Sequential redesign of a minibinder against a Helicobacter suis beta-lactamase

The target is beta-lactamase from Helicobacter suis; the sequence shown may be one domain of it.

Target sequence: MQYYKKAGDLGNAEGYYNVAEYLGDYRGDQYECRIKQDVQKAMQYLYKAAGMGLAKAYEYLGTMYRFESPLKKQDYKKAFEYYKKAADMGDTEATTQLAIMYKDGLGVQKDPQKSKEYYEEAGTE

Starting binder sequence: VPSRGTPAGRREAAKLARLIELYKTHFLLVHEYFAARDAGDKRRAKRVFRRIEAVQREIERVEAL

Backbone model:
Amino acid sequence: MQYYKKAGDLGNAEGYYNVAEYLGDYRGDQYECRIKQDVQKAMQYLYKAAGMGLAKAYEYLGTMYRFESPLKKQDYKKAFEYYKKAADMGDTEATTQLAIMYKDGLGVQKDPQKSKEYYEEAGTE
Amino acid sequence: VPSRGTPAGRREAAKLARLIELYKTHFLLVHEYFAARDAGDKRRAKRVFRRIEAVQREIERVEAL
């Protein structure tokens, strides 16, 4: 059972909006269908990549939760969790994002010293 | 899934890493598209949508490899 296929059936499942409401009628049907297909395929590749131990899968999941959109409700705590997992696996981009999150207090309490430490870690890779 | 150390495993991991980066680009562009639409910036929304279409074509090309 595909996760996104049921967003409308489950009401507004957290972080997964009904795209039809945002695209409306006229040009929206084609955009909606294609966007839903692309999201479904992305999730399939993410599961496969995570199963192969690719840190980029977790870095992408962190990015998905960092933004608010009709497709995905923002959740900075989840973004931090996924970025932390990717960073622990050696992903430099995720390490940089953790530094930003501590600098700006996104999903964690603002901590300029931890931010500095993560920036330095990203630079040494 | 093949071991990461074999030639076949390296090709599969590289293809998958490429697809993940393309889908991340797609997600960021979709976010920008809706932000432009919500702001009433129809010119930017149209420009961003053309970029989404280009990424979709590249995804299809990579998937066919």

All structures and binding outcomes below were computed, none was measured, and whether any of these designs really binds is unknown. Each design applied its swaps to the template, meaning the best design so far.

1. Design 1 introduced I20M/Y23N/L28N into helix 1 of the starting binder, the first template. It seems that the I20M/Y23N/L28N variant binds the target much less strongly than the template, by prediction, so the template was kept. In the template, I20 packed on the target's Y45, L46, A49, K56 and Y60, Y23 on D38, K41, A42, Y45 and Y60, and L28 on T63 and F67. The variant's binding mode could not be modelled reliably, so its new contacts are unknown. Two polar asparagines in place of larger, less polar side chains may have contributed.

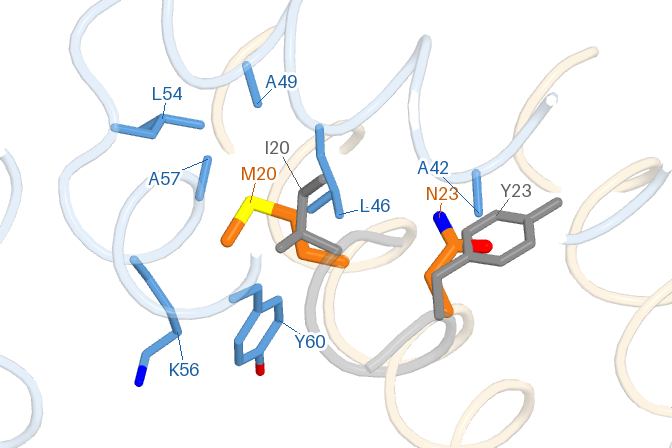
Close-up of I20M and Y23N, with old side chains in gray, new ones in orange and target residues, including L46, A49, K56 and Y60, in blue. Throughout, dashed lines are the polar contacts of just the one model drawn; the discussion ignores those that don't recur across predictions.

2. Design 2 combined I20V and V30A in helix 1 with F49L in helix 2. The I20V/V30A/F49L variant's affinity for the target is estimated to be close to that of the template, which was retained. V20 kept the target's L46, K56 and Y60 but no longer packed on Y45 or A49. A30 only grazed I35 and L71, where V30 had made no steady contact, and L49 still packed on Y31, as F49 had. Elsewhere the binder's F27 reached V39 and L71, while H26 lost its hydrogen bond to D38. These gains and losses may roughly offset each other.

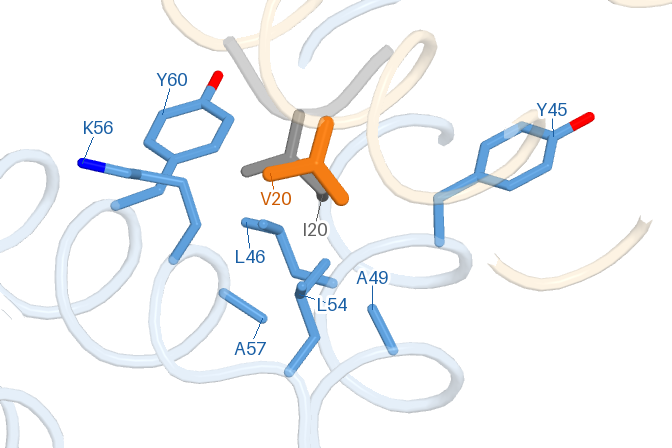
Close-up of I20V, with the target's Y45, L46, A49, K56 and Y60 drawn.

3. Design 3 paired the neighboring helix 1 swaps H26F and F27I. H26F/F27I is predicted to be a large loss for binding, and the template did not change. H26 had packed on the target's D38 and hydrogen-bonded to it; F27 had packed on Y60, T63, M64 and F67. Phenylalanine cannot replace the histidine's side-chain hydrogen bond, which may be part of the cost. No trustworthy placement was obtained for the variant, so the contacts cannot test this.

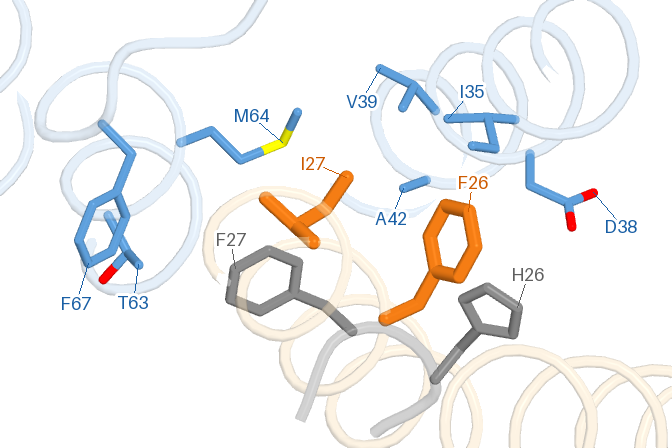
Close-up of H26F and F27I, with the target's I35, D38, V39, M64 and F67 drawn.

4. Design 4 made L16F and K24R, both in helix 1. It seems that the L16F/K24R variant binds the target much less strongly than the template, according to the prediction, and the template stood. L16 had packed on the target's Y45, K48, A49 and L54. K24 had packed on E59, Y60 and T63 and formed salt bridges with E59 and E93. Arginine keeps the positive charge, so the bulk of phenylalanine at 16 is a possible cause, but the variant's pose was too uncertain to show which swap mattered.

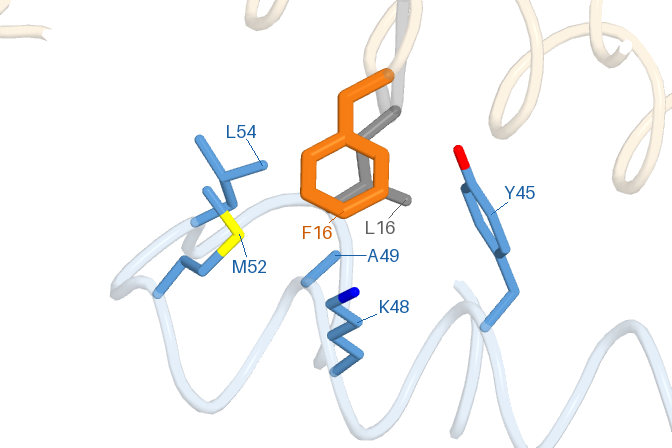
Close-up of L16F, with the target's Y45, K48, A49, M52 and L54 drawn.

5. Design 5 joined K24E in helix 1 to Q56D and E60L in helix 2. The K24E/Q56D/E60L variant's affinity for the target is estimated to be far lower than that of the template, which was carried on unchanged. K24 had paired with the target's acidic E59 and E93, Q56 had hydrogen-bonded to R34 and D38, and E60 had made no steady contact. Glutamate at 24 would bring a negative charge toward two others, a likely source of repulsion. The modelled pose was not dependable enough to confirm it.

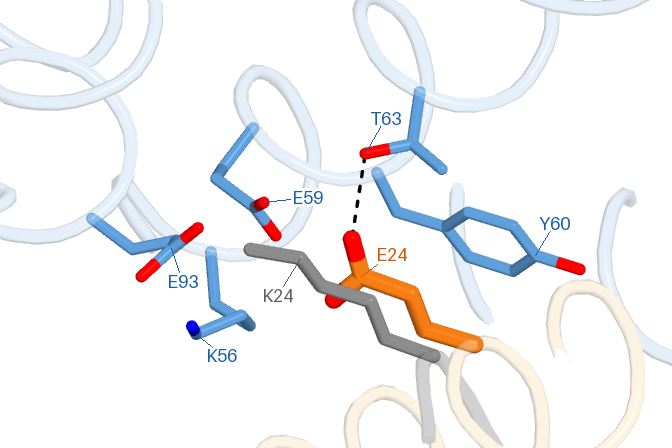
Close-up of K24E, with the target's K56, E59, Y60, T63 and E93 drawn.

6. Design 6 combined L19V in helix 1 with Q56K in helix 2. L19V/Q56K is predicted to be a loss for binding, and the template was kept. V19 still packed on the target's Y45, as L19 had. At 56, the glutamine's hydrogen bonds to R34 and D38 gave way to a lysine close to R34. Two positive charges side by side probably repel, which may explain part of the loss. Contacts from the binder's V1 to M52 and from E21 to K56 also disappeared.

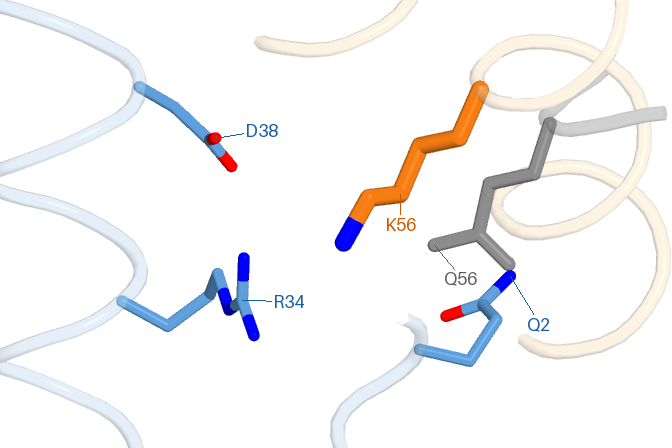
Close-up of Q56K, with the target's Q2, R34 and D38 drawn.

7. Design 7 moved bulk along helix 1 with A13F and L16A. It seems that the A13F/L16A variant binds the target much less strongly than the template, in the model's estimate, and the template remained in place. A13 had made only slight contact with the target's M52 and L54, whereas L16 had packed on Y45, K48, A49 and L54. Alanine is much smaller than leucine and may have left that patch poorly filled. With no reliable pose, the effect of F13 cannot be separated from it.

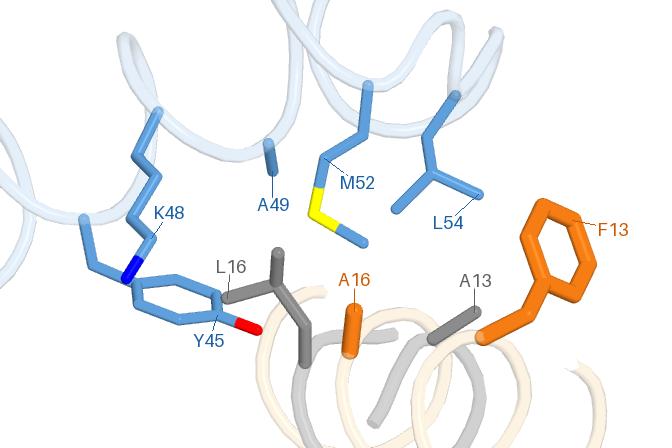
Close-up of A13F and L16A, with the target's Y45, K48, A49, M52 and L54 drawn.

8. Design 8 brought together I20V and L28M in helix 1 and E63N in helix 2. The I20V/L28M/E63N variant's affinity for the target is estimated to be far lower than that of the template, which stayed as it was. I20 and L28 had made apolar contacts, L28 with the target's T63 and F67. E63 had formed a salt bridge with K41 and a hydrogen bond to Y45. Asparagine carries no charge to pair with K41, a plausible factor, but the variant's interface could not be resolved with confidence.

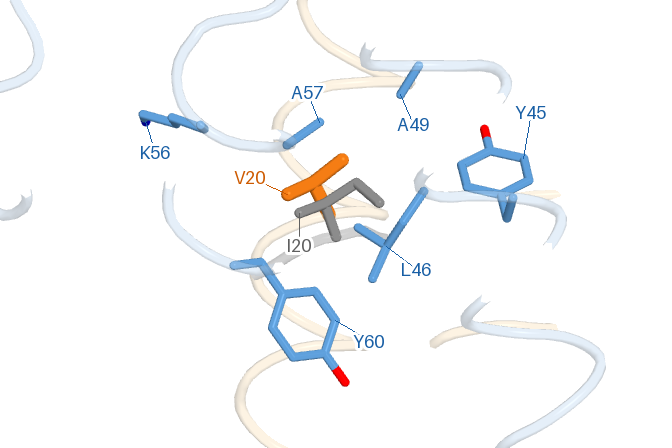
Close-up of I20V, with the target's Y45, L46, A49, K56, A57 and Y60 drawn.

9. Design 9 made V30A and H31F, adjacent swaps in helix 1. V30A/H31F is predicted to be a large gain for binding, and this variant became the new template. H31 had packed on the target's F67 and hydrogen-bonded to the backbone of E68; F31 gave up that bond but packed on both residues. A30 lightly touched I35 and L71. The binder's F27 also reached L71, F49 reached R34 and I52 reached I35. A larger aromatic side chain beside F67 probably suits this site, though the two swaps were not separated.

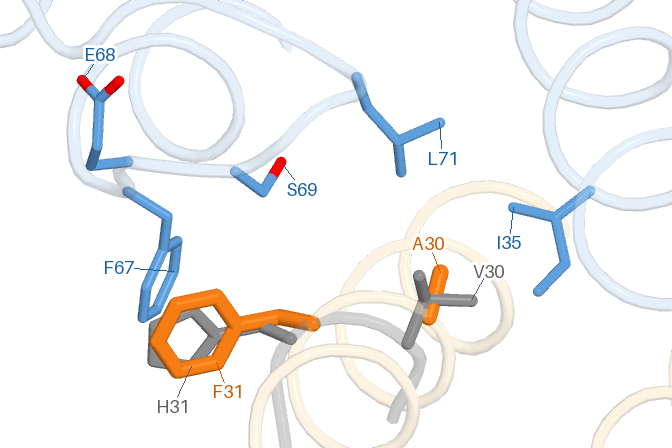
Close-up of V30A and H31F, with the target's I35, F67, E68, S69 and L71 drawn.

10. Design 10 applied I20V, H26F and E53V to the new template, the last in helix 2. It seems that the I20V/H26F/E53V variant binds the target much less strongly than the template, by prediction, so design 9 remained the template. V20 packed on the target's Y45, L46, L54 and Y60. F26 kept I35 and D38 and added V39, but lost the histidine's hydrogen bond to D38. V53 packed on Y17 and Y31 in place of E53's salt bridge with R34. Losing that charge pair may have hurt, although the whole pose also shifted.

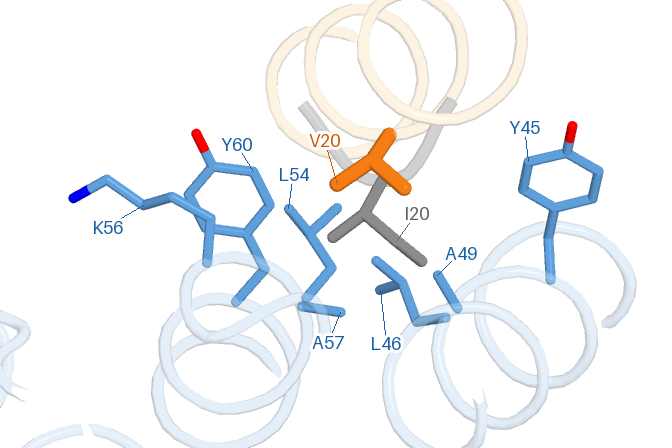
Close-up of I20V, with the target's Y45, L46, A49, L54, K56 and Y60 drawn.

11. Design 11 carried H26F and E53V without a change at 20. The H26F/E53V variant's affinity for the target is estimated to be far lower than that of the template, which was not replaced. F26 again packed on the target's I35, D38 and V39, and V53 touched Y17 but could not pair with R34. The binder's E60 formed a salt bridge with R34 instead, so lost charge pairing is at best a partial explanation. Y23 also lost its packing on Y60 and its backbone hydrogen bond to it.

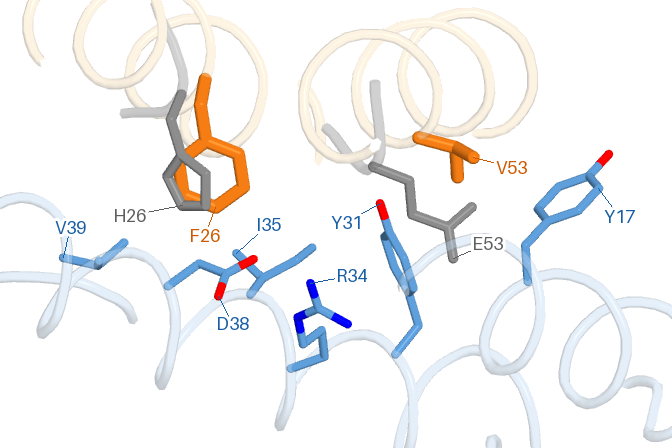
Close-up of H26F and E53V, with the target's Y17, Y31, R34, I35, D38 and V39 drawn.

12. Design 12 combined H26K and F27M in helix 1 with K46V in helix 2. H26K/F27M/K46V is predicted to be a large loss for binding, and the template was unchanged. K26 formed a salt bridge with the target's D38 but also sat close to the positive R34, a likely drawback. M27 packed only on M64, whereas F27 had also covered Y60, T63, F67 and L71. K46 had merely brushed Y31, and V46 made no steady contact. Y23 again lost its contacts with Y60.

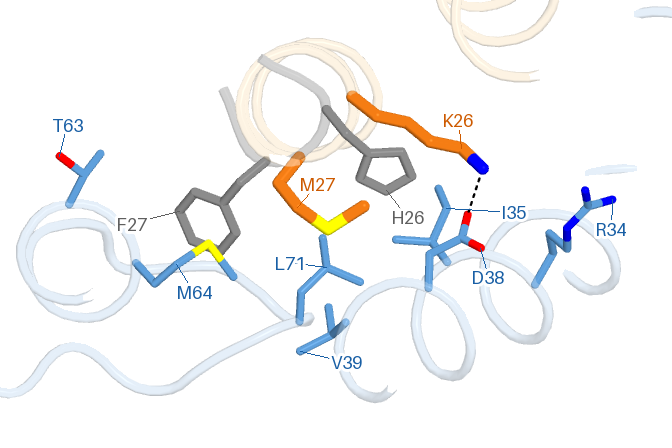
Close-up of H26K and F27M, with the target's R34, I35, D38, V39, M64 and L71 drawn.

13. Design 13 made E12G in helix 1 and K42L and F49L in helix 2. It seems that the E12G/K42L/F49L variant binds the target much less strongly than the template, as modelled, and the template was retained. G12 lost the salt bridge E12 had made with the target's K48, and position 42 had no steady contact before or after. L49 kept Y31 but not R34 or I35. H26 lost its hydrogen bond to D38, while Y33 exchanged packing on Y31 and I35 for a hydrogen bond to E32. The contacts do not single out a cause.

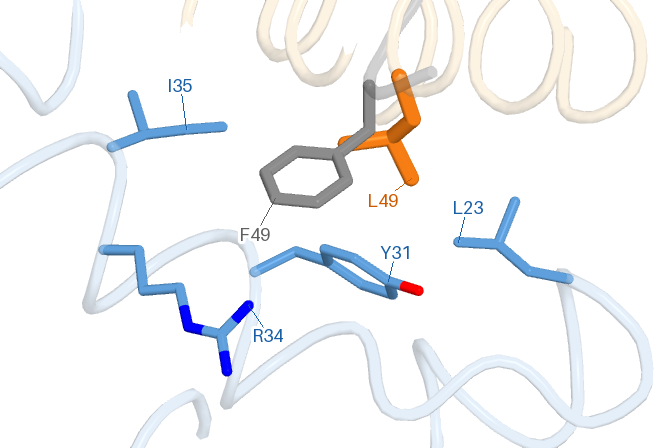
Close-up of F49L, with the target's L23, Y31, R34 and I35 drawn.

14. Design 14 combined H26F and F27I in helix 1 with F49L in helix 2. The H26F/F27I/F49L variant's affinity for the target is estimated to be higher than that of the template, and it became the new template. F26 packed on the target's I35, D38 and V39. I27 left Y60, T63, F67 and L71 for V39, A42 and M43, keeping M64; L49 kept only Y31. The pose shifted, and E12 lost its salt bridge with K48. Apolar side chains at 26 and 27 probably suit this largely apolar patch, but no single swap can be credited, and H26F/F27I fared badly in design 3.

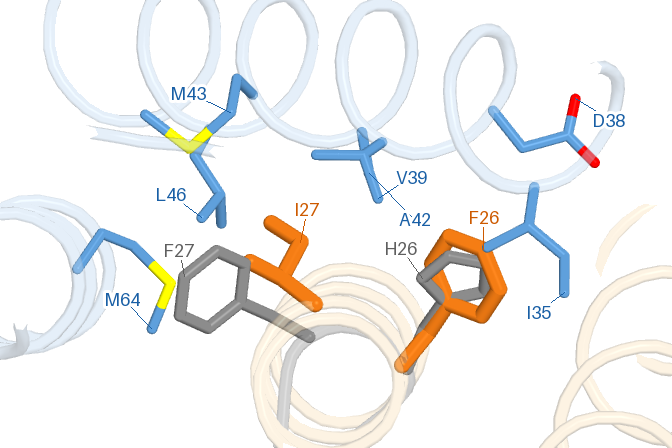
Close-up of H26F and F27I, with the target's I35, D38, V39, A42, M43 and M64 drawn.

15. Design 15 applied I20V and K24L, both in helix 1, to the design 14 template. I20V/K24L is predicted to be a large loss for binding, and the template was kept. I20 had packed on the target's Y45, L46, K56, A57 and Y60; V20 made only marginal contact with L46 and A49. L24 held Y60 but not M64, which K24 had also covered. Valine's smaller side chain may have filled the site less well here, although I20V was part of a near-neutral set in design 2.

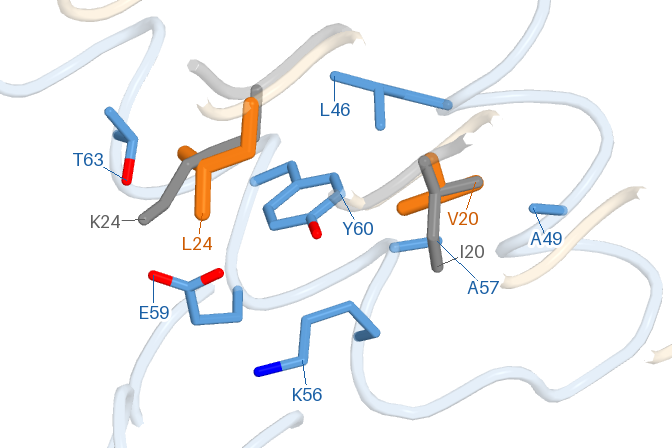
Close-up of I20V and K24L, with the target's L46, A49, K56, A57, Y60 and T63 drawn.

16. Design 16 made I20Y, E21S and L28R along helix 1. It seems that the I20Y/E21S/L28R variant binds the target much less strongly than the template, on the computed ranking, and the template stood. Y20 packed on the target's L46, L54, K56 and A57 and hydrogen-bonded to the backbone of K56. S21 lost E21's packing on Y60. R28 scarcely met Y60, whereas L28 had packed on T63, M64 and F67. A charged side chain is probably a poor replacement for leucine there, though the pose shifted as well.

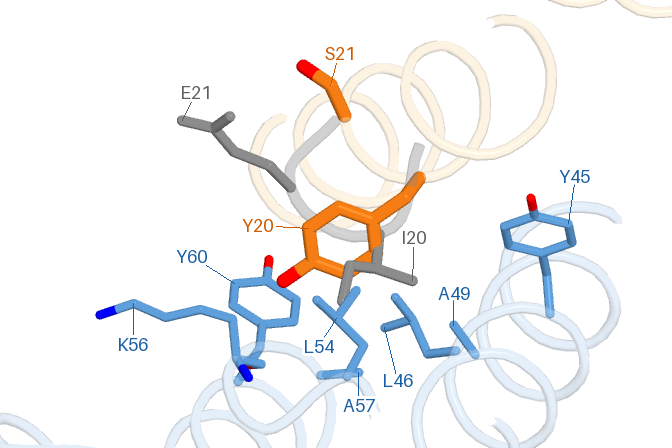
Close-up of I20Y and E21S, with the target's Y45, L46, L54, K56, A57 and Y60 drawn.

17. Design 17 paired I20V with F26A, both in helix 1. The I20V/F26A variant's affinity for the target is estimated to be far lower than that of the template, which was carried on. V20 kept the target's L46 and Y60 but not Y45, K56 or A57. A26 made no steady contact, while F26 had packed on I35, D38 and V39. Alanine is probably too small to span that gap. The pose shifted too, and I27 lost M43.

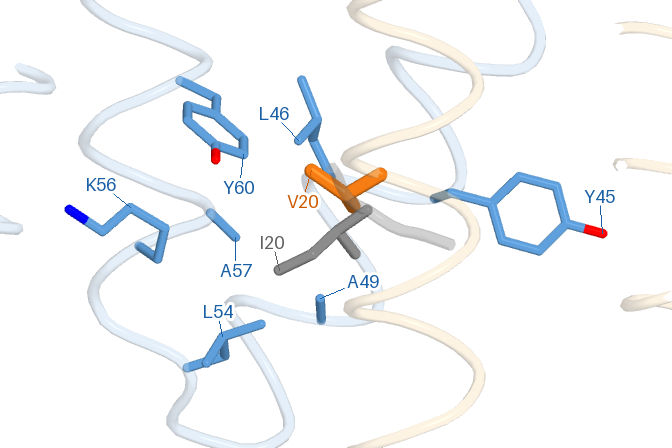
Close-up of I20V, with the target's Y45, L46, A49, K56, A57 and Y60 drawn.

18. Design 18 combined I20T and F34A, again in helix 1. I20T/F34A is predicted to be binding-neutral, and the template was not replaced. T20 packed on the target's A49, L54, A57 and Y60, giving up Y45, L46 and K56. A34 kept P70 and L71 but lost E32, I35 and K36. The binder's L16 gained A49 and M52 while losing L54, and F31 gained F67. New contacts may have compensated for lost ones, but the pair does not show what either swap does alone.

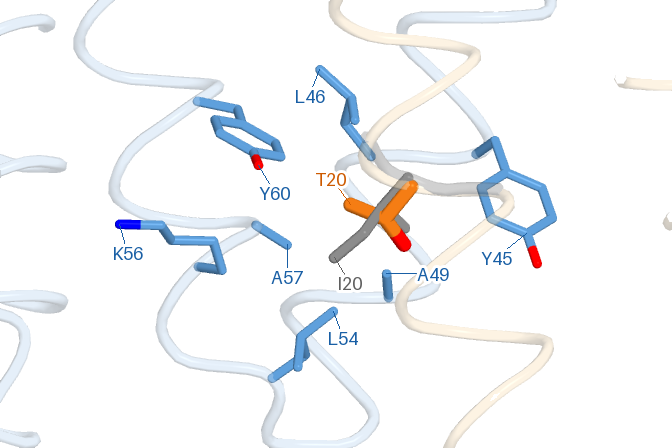
Close-up of I20T, with the target's Y45, L46, A49, L54, A57 and Y60 drawn.

19. Design 19 made L19V, I27V and Y33K in helix 1. It seems that the L19V/I27V/Y33K variant binds the target less strongly than the template, again by prediction, and the template was kept. V19 still packed on the target's Y45. V27 held V39 and M64 but not A42 or M43, and K33 replaced the tyrosine's hydrogen bond and packing at E32 with a salt bridge. Valine's smaller size at 27 may account for part of the loss.

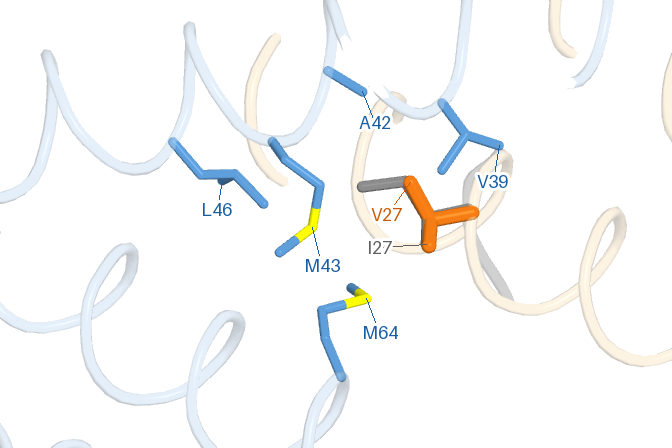
Close-up of I27V, with the target's V39, A42, M43, L46 and M64 drawn.

The best design overall was design 14, which carries H26F/F27I/V30A/H31F/F49L relative to the start and is predicted to bind far more strongly than it.

Final binder sequence: VPSRGTPAGRREAAKLARLIELYKTFILLAFEYFAARDAGDKRRAKRVLRRIEAVQREIERVEAL

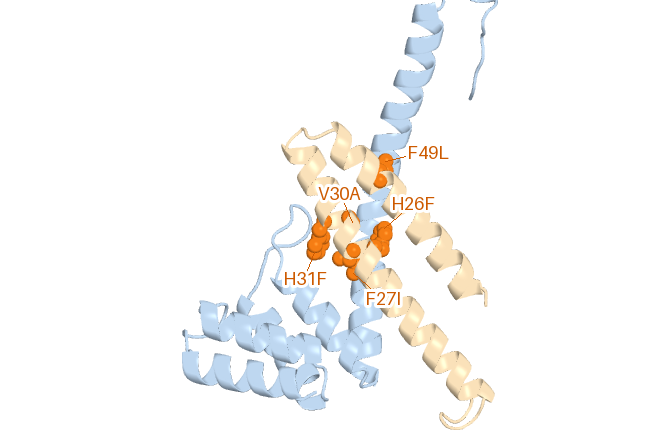
The whole final complex, with the target in pale blue, the binder in pale orange and the side chains that differ from the start as orange spheres.

The predictions favor a binder whose helix 1 carries most of the interface through apolar side chains. Leucine at 16 and 19 and isoleucine at 20 serve the target's Y45, L46, L54, A57 and Y60. No replacement at these positions improved a design, although valine and threonine at 20 each appeared in a near-neutral set. Phenylalanine at 26, isoleucine at 27 and leucine at 28 cover I35, V39, A42, M43, M64 and F67. The first two were favored only in the company of F49L and on the V30A/H31F background, so their benefit may depend on context. Phenylalanine at 31 suits the stretch from M64 to K72, though it was tested only alongside V30A. F34 reaches the same stretch but may tolerate trimming.

Polar and charged groups matter mostly at the edges. Tyrosine at 33 and arginine at 37 address the target's E32, and glutamine at 56 hydrogen-bonds to Y31 and D38. Lysine at 24 lies against Y60 and M64, and every set that replaced it did poorly. The predictions advise against added positive charge near R34, negative charge near E59 and E93, polar or charged side chains at 28, and alanine at 26. Losing E53 also accompanied large predicted losses, always together with H26F. Because swaps were tested in groups, these remain tendencies rather than isolated effects.